# Swapping side chains in a minibinder against a fungal inhibitor I9 domain

The target was an inhibitor I9 domain-containing protein from the mushroom Panaeolus cyanescens, possibly just one domain of it, and the binder was a helical minibinder of 93 residues.

Target sequence: MDTSSTNNTSPVLTINKAENPTGEHIIAVKKDANLEDVIKLAKDPKSVTRLDIIHAFCGTFDKETLDKFLSHPDVRRVSEDGFMDD

Starting binder: QSLMAEMLVELLAKKAVEDKEAFDEIIDILADVAIEGQFSSPEDRQEVLKAIKRLKELKETGGSKEEIEAALSEIMKPKSFRERFLKKWIKAQ

Folding the sequences together gives this model.
């Protein structure tokens, strides 16, 4: 399954951190799942930016909402949106 | 311009034209790298999403090697994106 995890191959999600975060997060949804079902967990679903091309969405979410995404079975990744210094 | 980026772009475009499953895999890996964020600028994020959209369109319409190369060219220039793509691509092989 996972070759580099230290969590005994557990599928527990953690937030992928950015070096220079914008304050927004990117929520990636599994291909076989409905993007809308995950979006509706946001406190203001109409405020999110849909990234349909990559089956994801982004927005500003509080910790309570992020925790819901991290534990949701249809969410495959939660990442901080940010910039890298080059 | 990086010779490594140009060689990678040509290799990927050739595989995408020759093998629809490889084309799907390339697009999926690009999306996985994009989901991680970590762009050098806000413009780079938009360029990556735009490139993915164009590649999906080219897959549907049967785009040429040259059209696919053009779609990949800009997004493979930043070293960090290219290296993250390569790590995932090699692992998937």
């Amino acid at each position: 399954m996972d070759t580099s995890s230290t969590n005994n191959t557990s599928p527990v999600l953690t937030i992928n951190k950015a070096e220079n975060p914008t304050g927004e997060h990117i929520i990636a949804v599994k291909k076989d799942a409905n993007l809308e079902d995950v979006i509706k967990l946001a406190k203001d679903p109409k405020s999110v930016t849909r990234l349909d091309i990559i089956h994801a969405f982004c927005g500003t979410f509080d910790k309570e909402t992020l925790d819901k995404f991290l534990s949701h079975p249809d969410v495959r990744r939660v990442s901080e949106d940010g910039f890298m210094d080059d | 311009q990086s010779l490594m980026a140009e060689m990678l772009v040509e290799l990927l475009a050739k595989k995408a034209v020759e093998d629809k499953e490889a084309f799907d895999e390339i697009i999926d890996i690009l999306a996985d790298v994009a989901i991680e964020g970590q762009f050098s600028s806000p413009e780079d994020r938009q360029e990556v999403l735009k490139a993915i959209k164009r590649l999906k369109e080219l897959k549907e319409t049967g785009g040429s090697k040259e059209e696919i190369e053009a779609a990949l060219s800009e997004i493979m220039k930043p070293k960090s994106f290219r290296e993250r793509f390569l790590k995932k691509w090699i692992k998937a092989q």

The target site spanned strands and loops, with hydrophobic, basic and acidic side chains. All structures and outcomes here were predicted by computer, and none was measured in an experiment. Each candidate was built from and compared with the current lead, the best design up to that point. The first lead was the starting binder, which could not be placed reliably on the target.

## 1. S40K and K91N

Under S40K and K91N, the predicted affinity stayed about level. The swaps added a positive charge to a binder loop and removed one from helix 5, leaving the binding mode unresolved. Neither was kept.

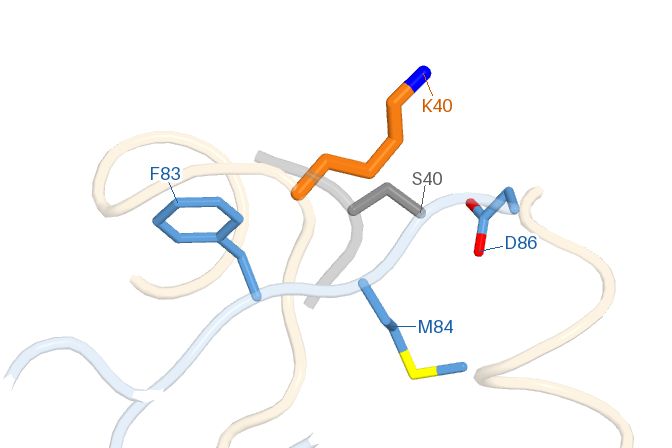
S40K is shown with target Phe83, Met84 and Asp86, the old side chain in gray, the new in orange and target residues in blue. These views use one predicted model apiece and draw its polar contacts as dashes; only those that persist from model to model count as bonds in the text.

## 2. R45Q, K53R and K56Y

When R45Q, K53R and K56Y were applied, binding was predicted to go down. Binder helix 3 lost positive charge, but without a dependable pose, no contact could explain the decline.

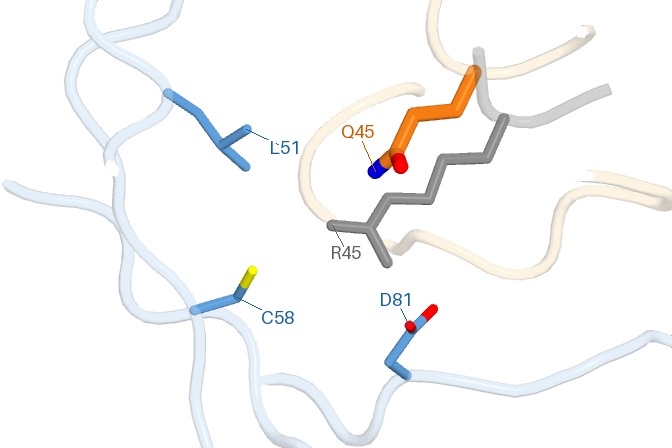
R45Q is shown with target Leu51, Cys58 and Asp81.

## 3. S40A and R45M

For the binder carrying S40A and R45M, modelled association was disfavored relative to the current lead. A loop hydroxyl and a helix 3 charge gave way to nonpolar groups, and the binder's placement remained uncertain.

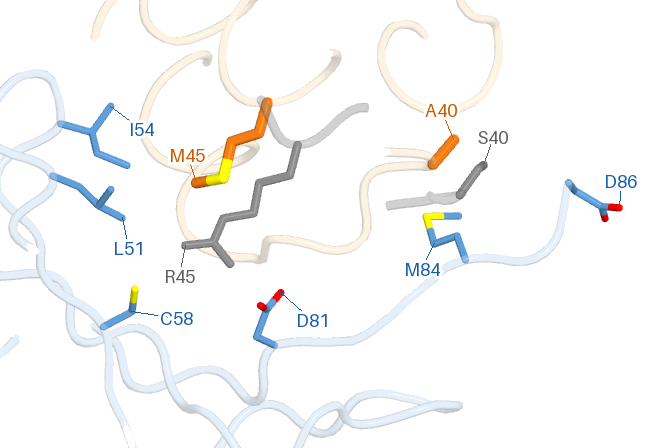
R45M and S40A are shown with target Leu51, Asp81, Met84 and Asp86.

## 4. I52L, K56V and S80L

Introduced together, I52L, K56V and S80L were a setback for predicted binding. Binder helices 3 and 5 became more hydrophobic, yet no defined interface emerged.

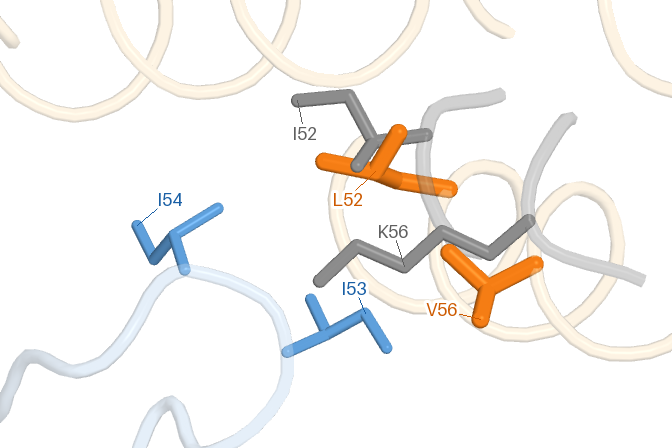
I52L and K56V are shown with target Ile53 and Ile54.

## 5. A34G, P42A and R84H

Under A34G, P42A and R84H, computed affinity moved downward. The swaps lay in binder helices 2, 3 and 5, respectively. Glycine may have loosened helix 2, though there were no trustworthy contacts to interpret.

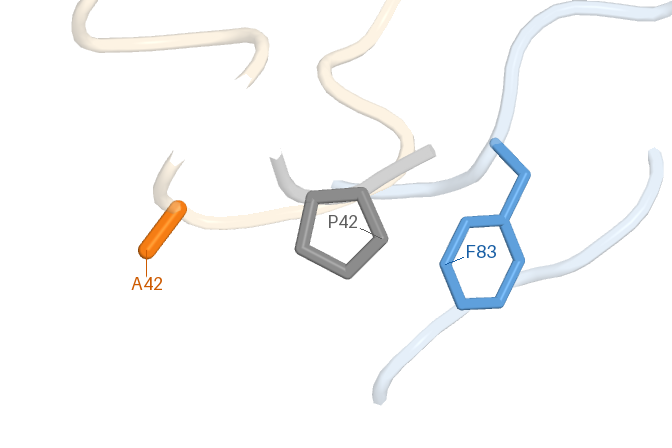
P42A is shown with target Phe83.

## 6. R45I and I52Y

With R45I and I52Y applied, binding was expected to fall. Binder helix 3 traded a charge for a branched hydrocarbon and gained an aromatic ring, still without settling on the target.

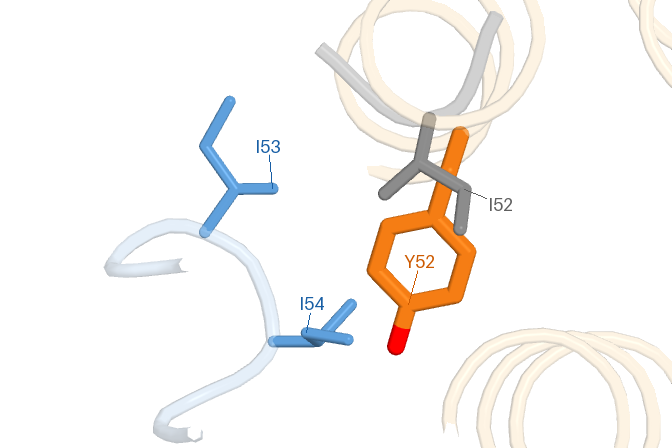
I52Y is shown with target Ile53 and Ile54.

## 7. D32K and R45Q

For the binder carrying D32K and R45Q, predicted association was less favorable than for the current lead. Reversing a charge in helix 2 and neutralizing one in helix 3 left the pose in doubt, and the starting binder remained the lead.

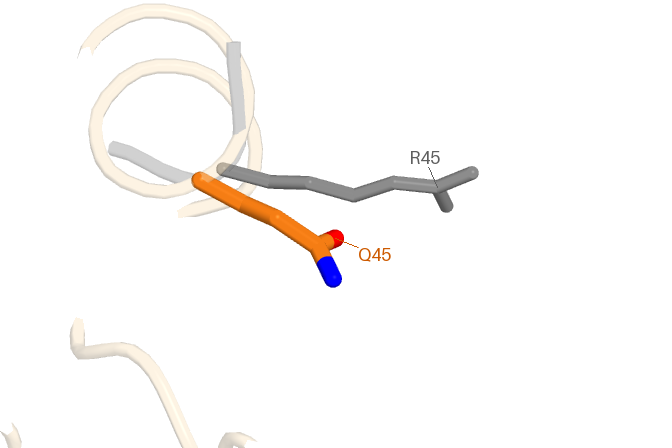
R45Q is shown with the old binder laid onto the new pose and no target residue close enough to draw.

## 8. A31V, I35A and Q38W

Introduced into this binder, A31V, I35A and Q38W were a large improvement for predicted binding, and all were carried forward. A well-defined pose appeared. In binder helix 2, Val31 packed against target Ile54, while the small Ala35 grazed the strand surface around target Ile26, Ala28 and Ser79.

In the following loop, Trp38 lay against target Ala18, Asp81, Gly82 and Met84. It hydrogen-bonded to the backbone of target Glu80 and, through its own backbone, to Asp81. A better fit of helix and loop plausibly helped, but no swap was tested alone.

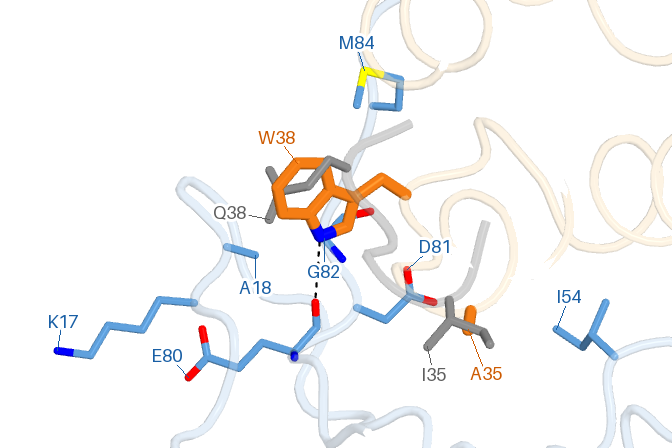
Q38W and I35A are shown with target Ala18, Ile54, Glu80, Asp81, Gly82 and Met84.

## 9. V33T and W38Q

Under V33T and W38Q, predicted affinity moved upward, and this candidate became the current lead. Binder position 33, in helix 2, had no lasting target contact before or after. The restored Gln38 gave up most of tryptophan's contacts but still rested on target Met84 and formed a backbone-to-backbone hydrogen bond with Gly82. The backbone of binder Ala35 also gained a hydrogen bond to target Ser79. Tryptophan was therefore dispensable, and the slimmer residue may have eased backbone pairing.

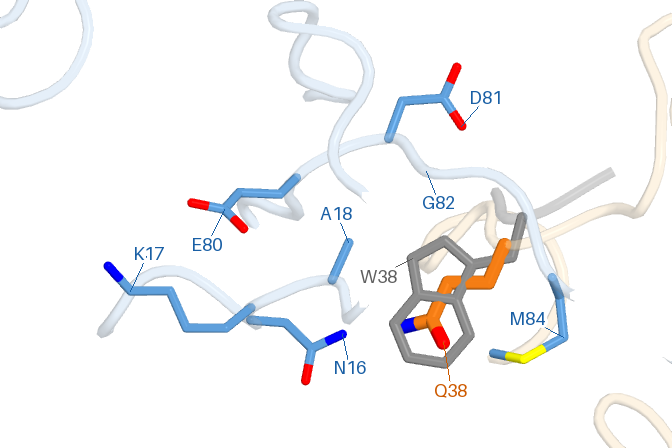
W38Q is shown with target Ala18, Glu80, Asp81, Gly82 and Met84.

## 10. E36D and F39A

When E36D and F39A were applied, binding was predicted to drop sharply. In binder helix 2, Asp36 kept the salt bridge to target Arg77 and hydrogen-bonded to Ser79, but lost glutamate's packing against the arginine. Binder loop residue 39 switched its backbone partner from target Met84 to Gly82, and binder Ser80 lost a hydrogen bond to target Asp86. The loop seemed to have slipped, at a cost that new contacts between binder Asp32 and target Arg77 did not repay.

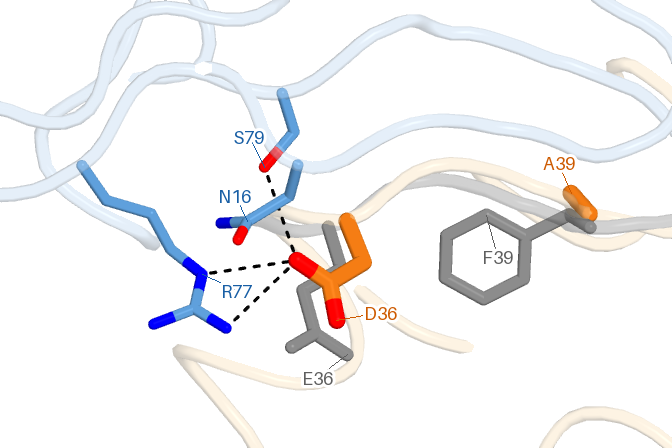
E36D and F39A are shown with target Asn16, Arg77 and Ser79.

## 11. V31D and A35I

For the binder carrying V31D and A35I, modelled association was on par with the current lead, which was retained. Binder Asp31 exchanged packing against target Ile54 for a salt bridge to Lys31. Binder Ile35 added packing with target Ala28, Ile54 and Arg77, and helix 3 reached target Leu51. However, the binder loop lost hydrogen bonds to target Gly82 and Met84, so gains and losses may have cancelled.

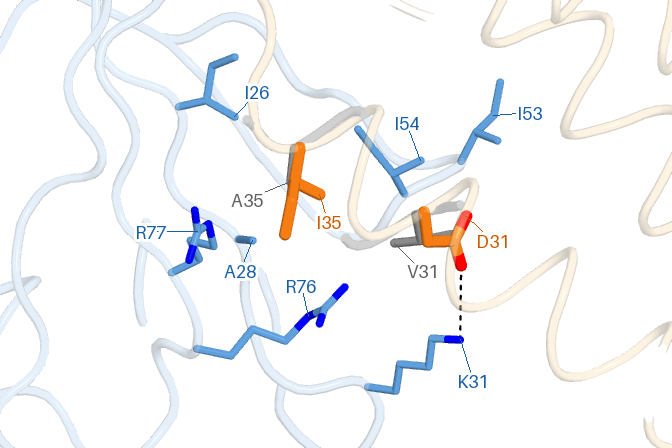
A35I and V31D are shown with target Ala28, Lys31, Ile54 and Arg77.

## 12. D32M, A34Q and R45H

Introduced together, D32M, A34Q and R45H were a major setback for predicted binding. In the current lead, Asp32 and Arg45 formed salt bridges with target Arg76 and Asp81, respectively, and binder Ala34 sat against target Ile54. The candidate had no reliable pose, perhaps because it both removed charge pairs and crowded a snug spot.

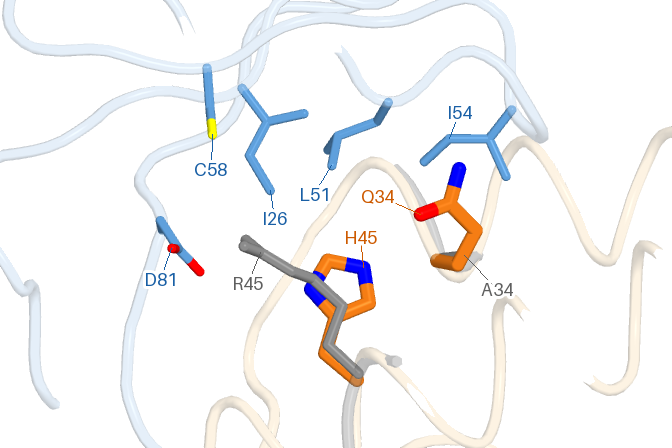
R45H and A34Q, laid onto the earlier design's pose, are shown with target Leu51, Ile54 and Asp81.

## 13. V31E and A35L

Under V31E and A35L, computed affinity moved steeply downward. Binder Glu31 still touched target Ile54, and binder Leu35 packed against target Ala28 and Ile54 but lost the backbone hydrogen bond to Ser79. Binder Glu36 stopped packing against target Arg77, and binder Gln38 lost its pairing with target Gly82. Since isoleucine had been tolerated at position 35, leucine's shape or the accompanying glutamate was a likelier cause than size alone.

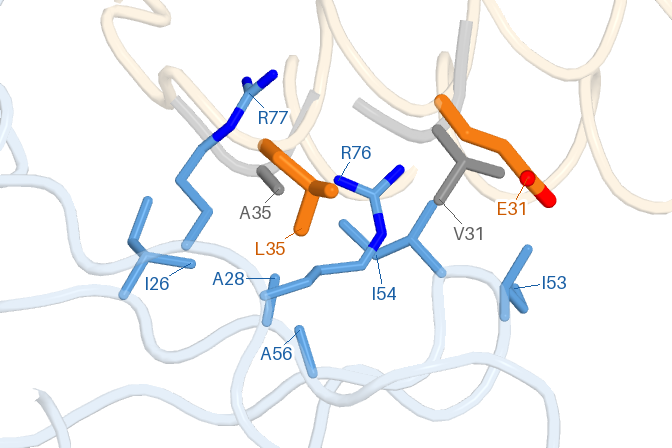
A35L and V31E are shown with target Ile26, Ala28, Ile54 and Arg77.

## 14. R45E, P78L and S80A

With R45E, P78L and S80A applied, binding was expected to fall heavily. The pose became uncertain. Binder Arg45 had paired with target Asp81, which glutamate would probably repel. Binder Ser80 had leaned on target Met84 and hydrogen-bonded to Asp86, partly through a hydroxyl that alanine lacks. Pro78, in a binder loop, had only brushed that aspartate.

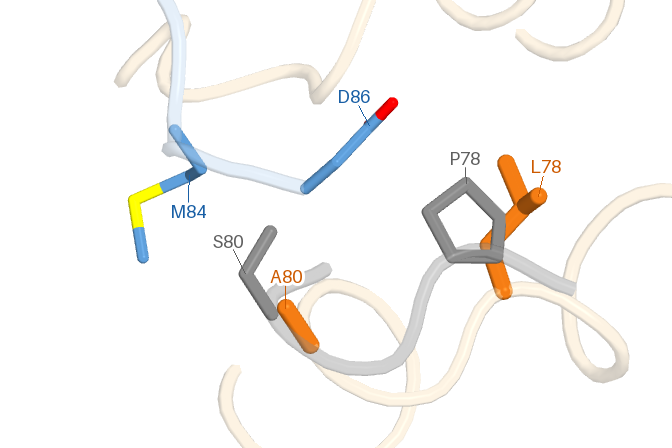
S80A and P78L are shown with target Met84 and Asp86.

## 15. L49Y and P78K

For the binder carrying L49Y and P78K, predicted association was disfavored relative to the current lead. Binder Tyr49, in helix 3, met target Ile54 as leucine had, while binder Lys78 made no stable contact. Despite gains elsewhere, binder Ala34 left target Ile54, and binder Ser40 and Ser80 lost hydrogen bonds. The larger ring may have nudged the binder aside.

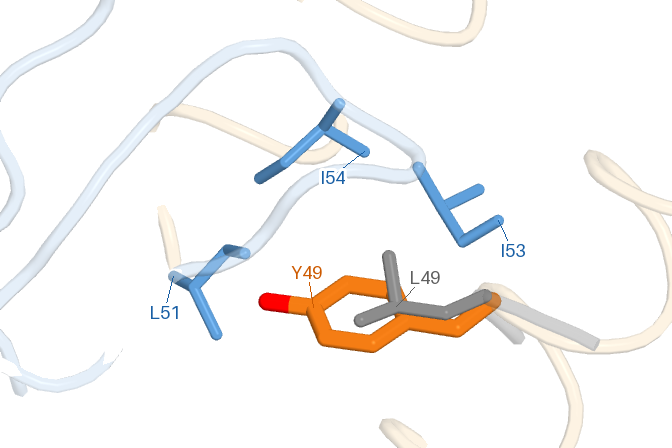
L49Y is shown with target Leu51, Ile53 and Ile54.

## 16. S40A and R45L

Introduced into this binder, S40A and R45L were a severe setback for modelled binding. Ala40 could not make serine's hydrogen bond to the backbone of target Met84. Binder Leu45 lost the salt bridge to target Asp81 and found no steady partner. Either loss could have contributed.

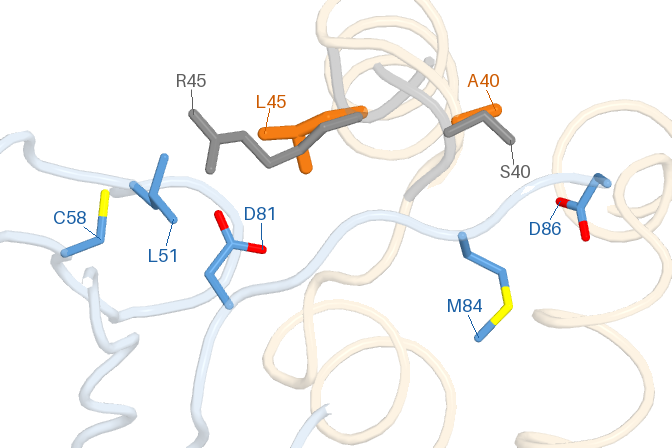
S40A and R45L are shown with target Leu51, Asp81, Met84 and Asp86.

## 17. A34K and K88R

Under A34K and K88R, predicted affinity moved far downward. The binder could no longer be placed with confidence. Its Ala34 had nestled against target Ile54, where a long, charged lysine probably fitted poorly. In binder helix 5, Lys88 had sat near the like-charged target Arg77, a mismatch that arginine would not relieve.

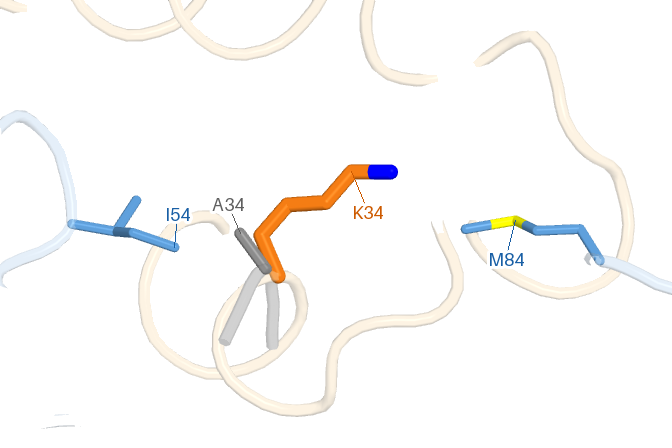
A34K is shown with target Ile54 and Met84.

## 18. S40P and P42K

When S40P and P42K were applied, binding was predicted to go up, making this the current lead. Binder Pro40 lost the hydrogen bond to target Met84 and only skimmed Phe83, Met84 and Asp86. Binder position 42 lightly touched target Phe83 before and after, and binder Ser80 lost a hydrogen bond to target Asp86.

These contacts did not explain the gain, although proline may have stiffened the loop. Because Ser40 proved replaceable, losing Arg45 became the likelier problem in candidate 16.

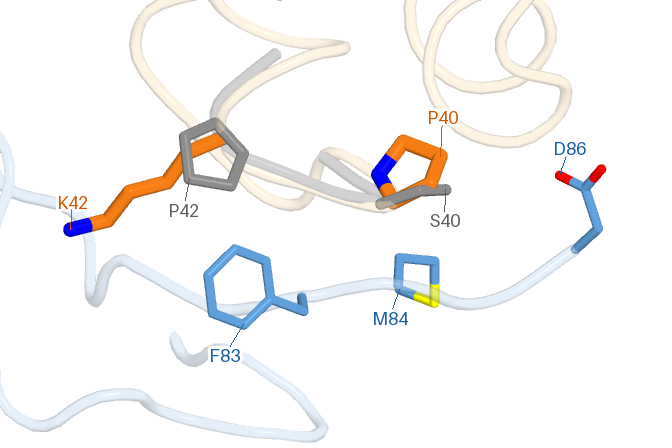
S40P and P42K are shown with target Phe83, Met84 and Asp86.

## 19. A34N, Q38E and S41Y

For the binder carrying A34N, Q38E and S41Y, computed association was strongly disfavored relative to the current lead. No dependable pose remained. Binder Ala34 had contacted target Ile54, binder Gln38 had held target Gly82 and Met84, and binder loop residue Ser41 had grazed target Phe83. Crowding at position 34, or a new negative charge near the target's acidic tail, may have been responsible.

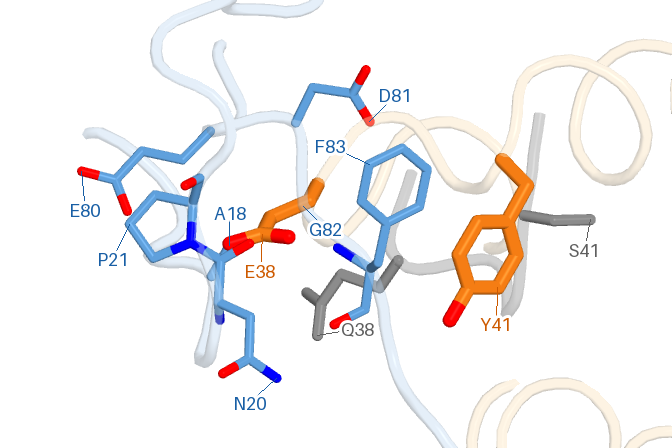
Q38E and S41Y, laid onto the earlier design's pose, are shown with target Glu80, Asp81, Gly82 and Phe83.

## The resulting design and what the target favored

Candidate 18 was the best overall, with a confidently modelled interface and far better predicted binding than the start. It carried A31V, V33T, I35A, S40P and P42K.

Final binder: QSLMAEMLVELLAKKAVEDKEAFDEIIDILVDTAAEGQFPSKEDRQEVLKAIKRLKELKETGGSKEEIEAALSEIMKPKSFRERFLKKWIKAQ

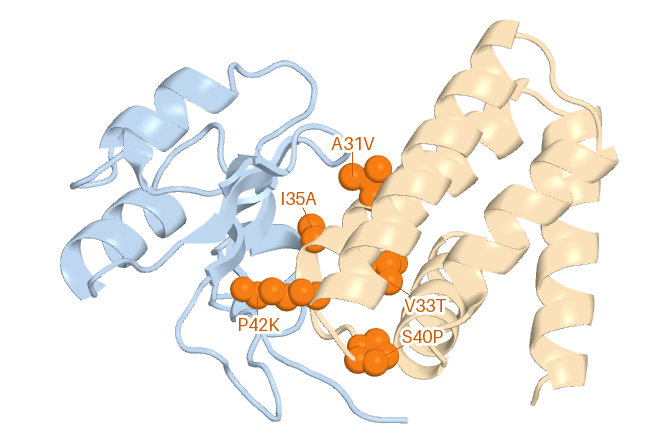
The final complex is shown with the target pale blue, the binder pale orange and side chains that differ from the start as orange spheres.

The predictions favored aliphatic packing around the target's isoleucines: binder Val31, Ala34 and Leu49 covered target Ile54, while binder Ile52 and Lys53 lay against target Ile53, whose backbone hydrogen-bonded to binder Lys56. Complementary charges accompanied this patch, with binder Asp28, Asp32, Glu36 and Arg45 pairing with target Lys31, Arg76, Arg77 and Asp81, respectively.

They also favored side chains that let the backbones of binder Ala35, Gln38 and Phe39 hydrogen-bond to target Ser79, Gly82 and Met84, with binder Ser80 resting on that methionine.

The changes to avoid were enlarging binder Ala34, removing the positive charge at 45, putting a bulky ring at 49, shortening Glu36 and Phe39 together, and combining Glu31 with Leu35. Because the swaps always came in groups, each preference at a single position remained an inference.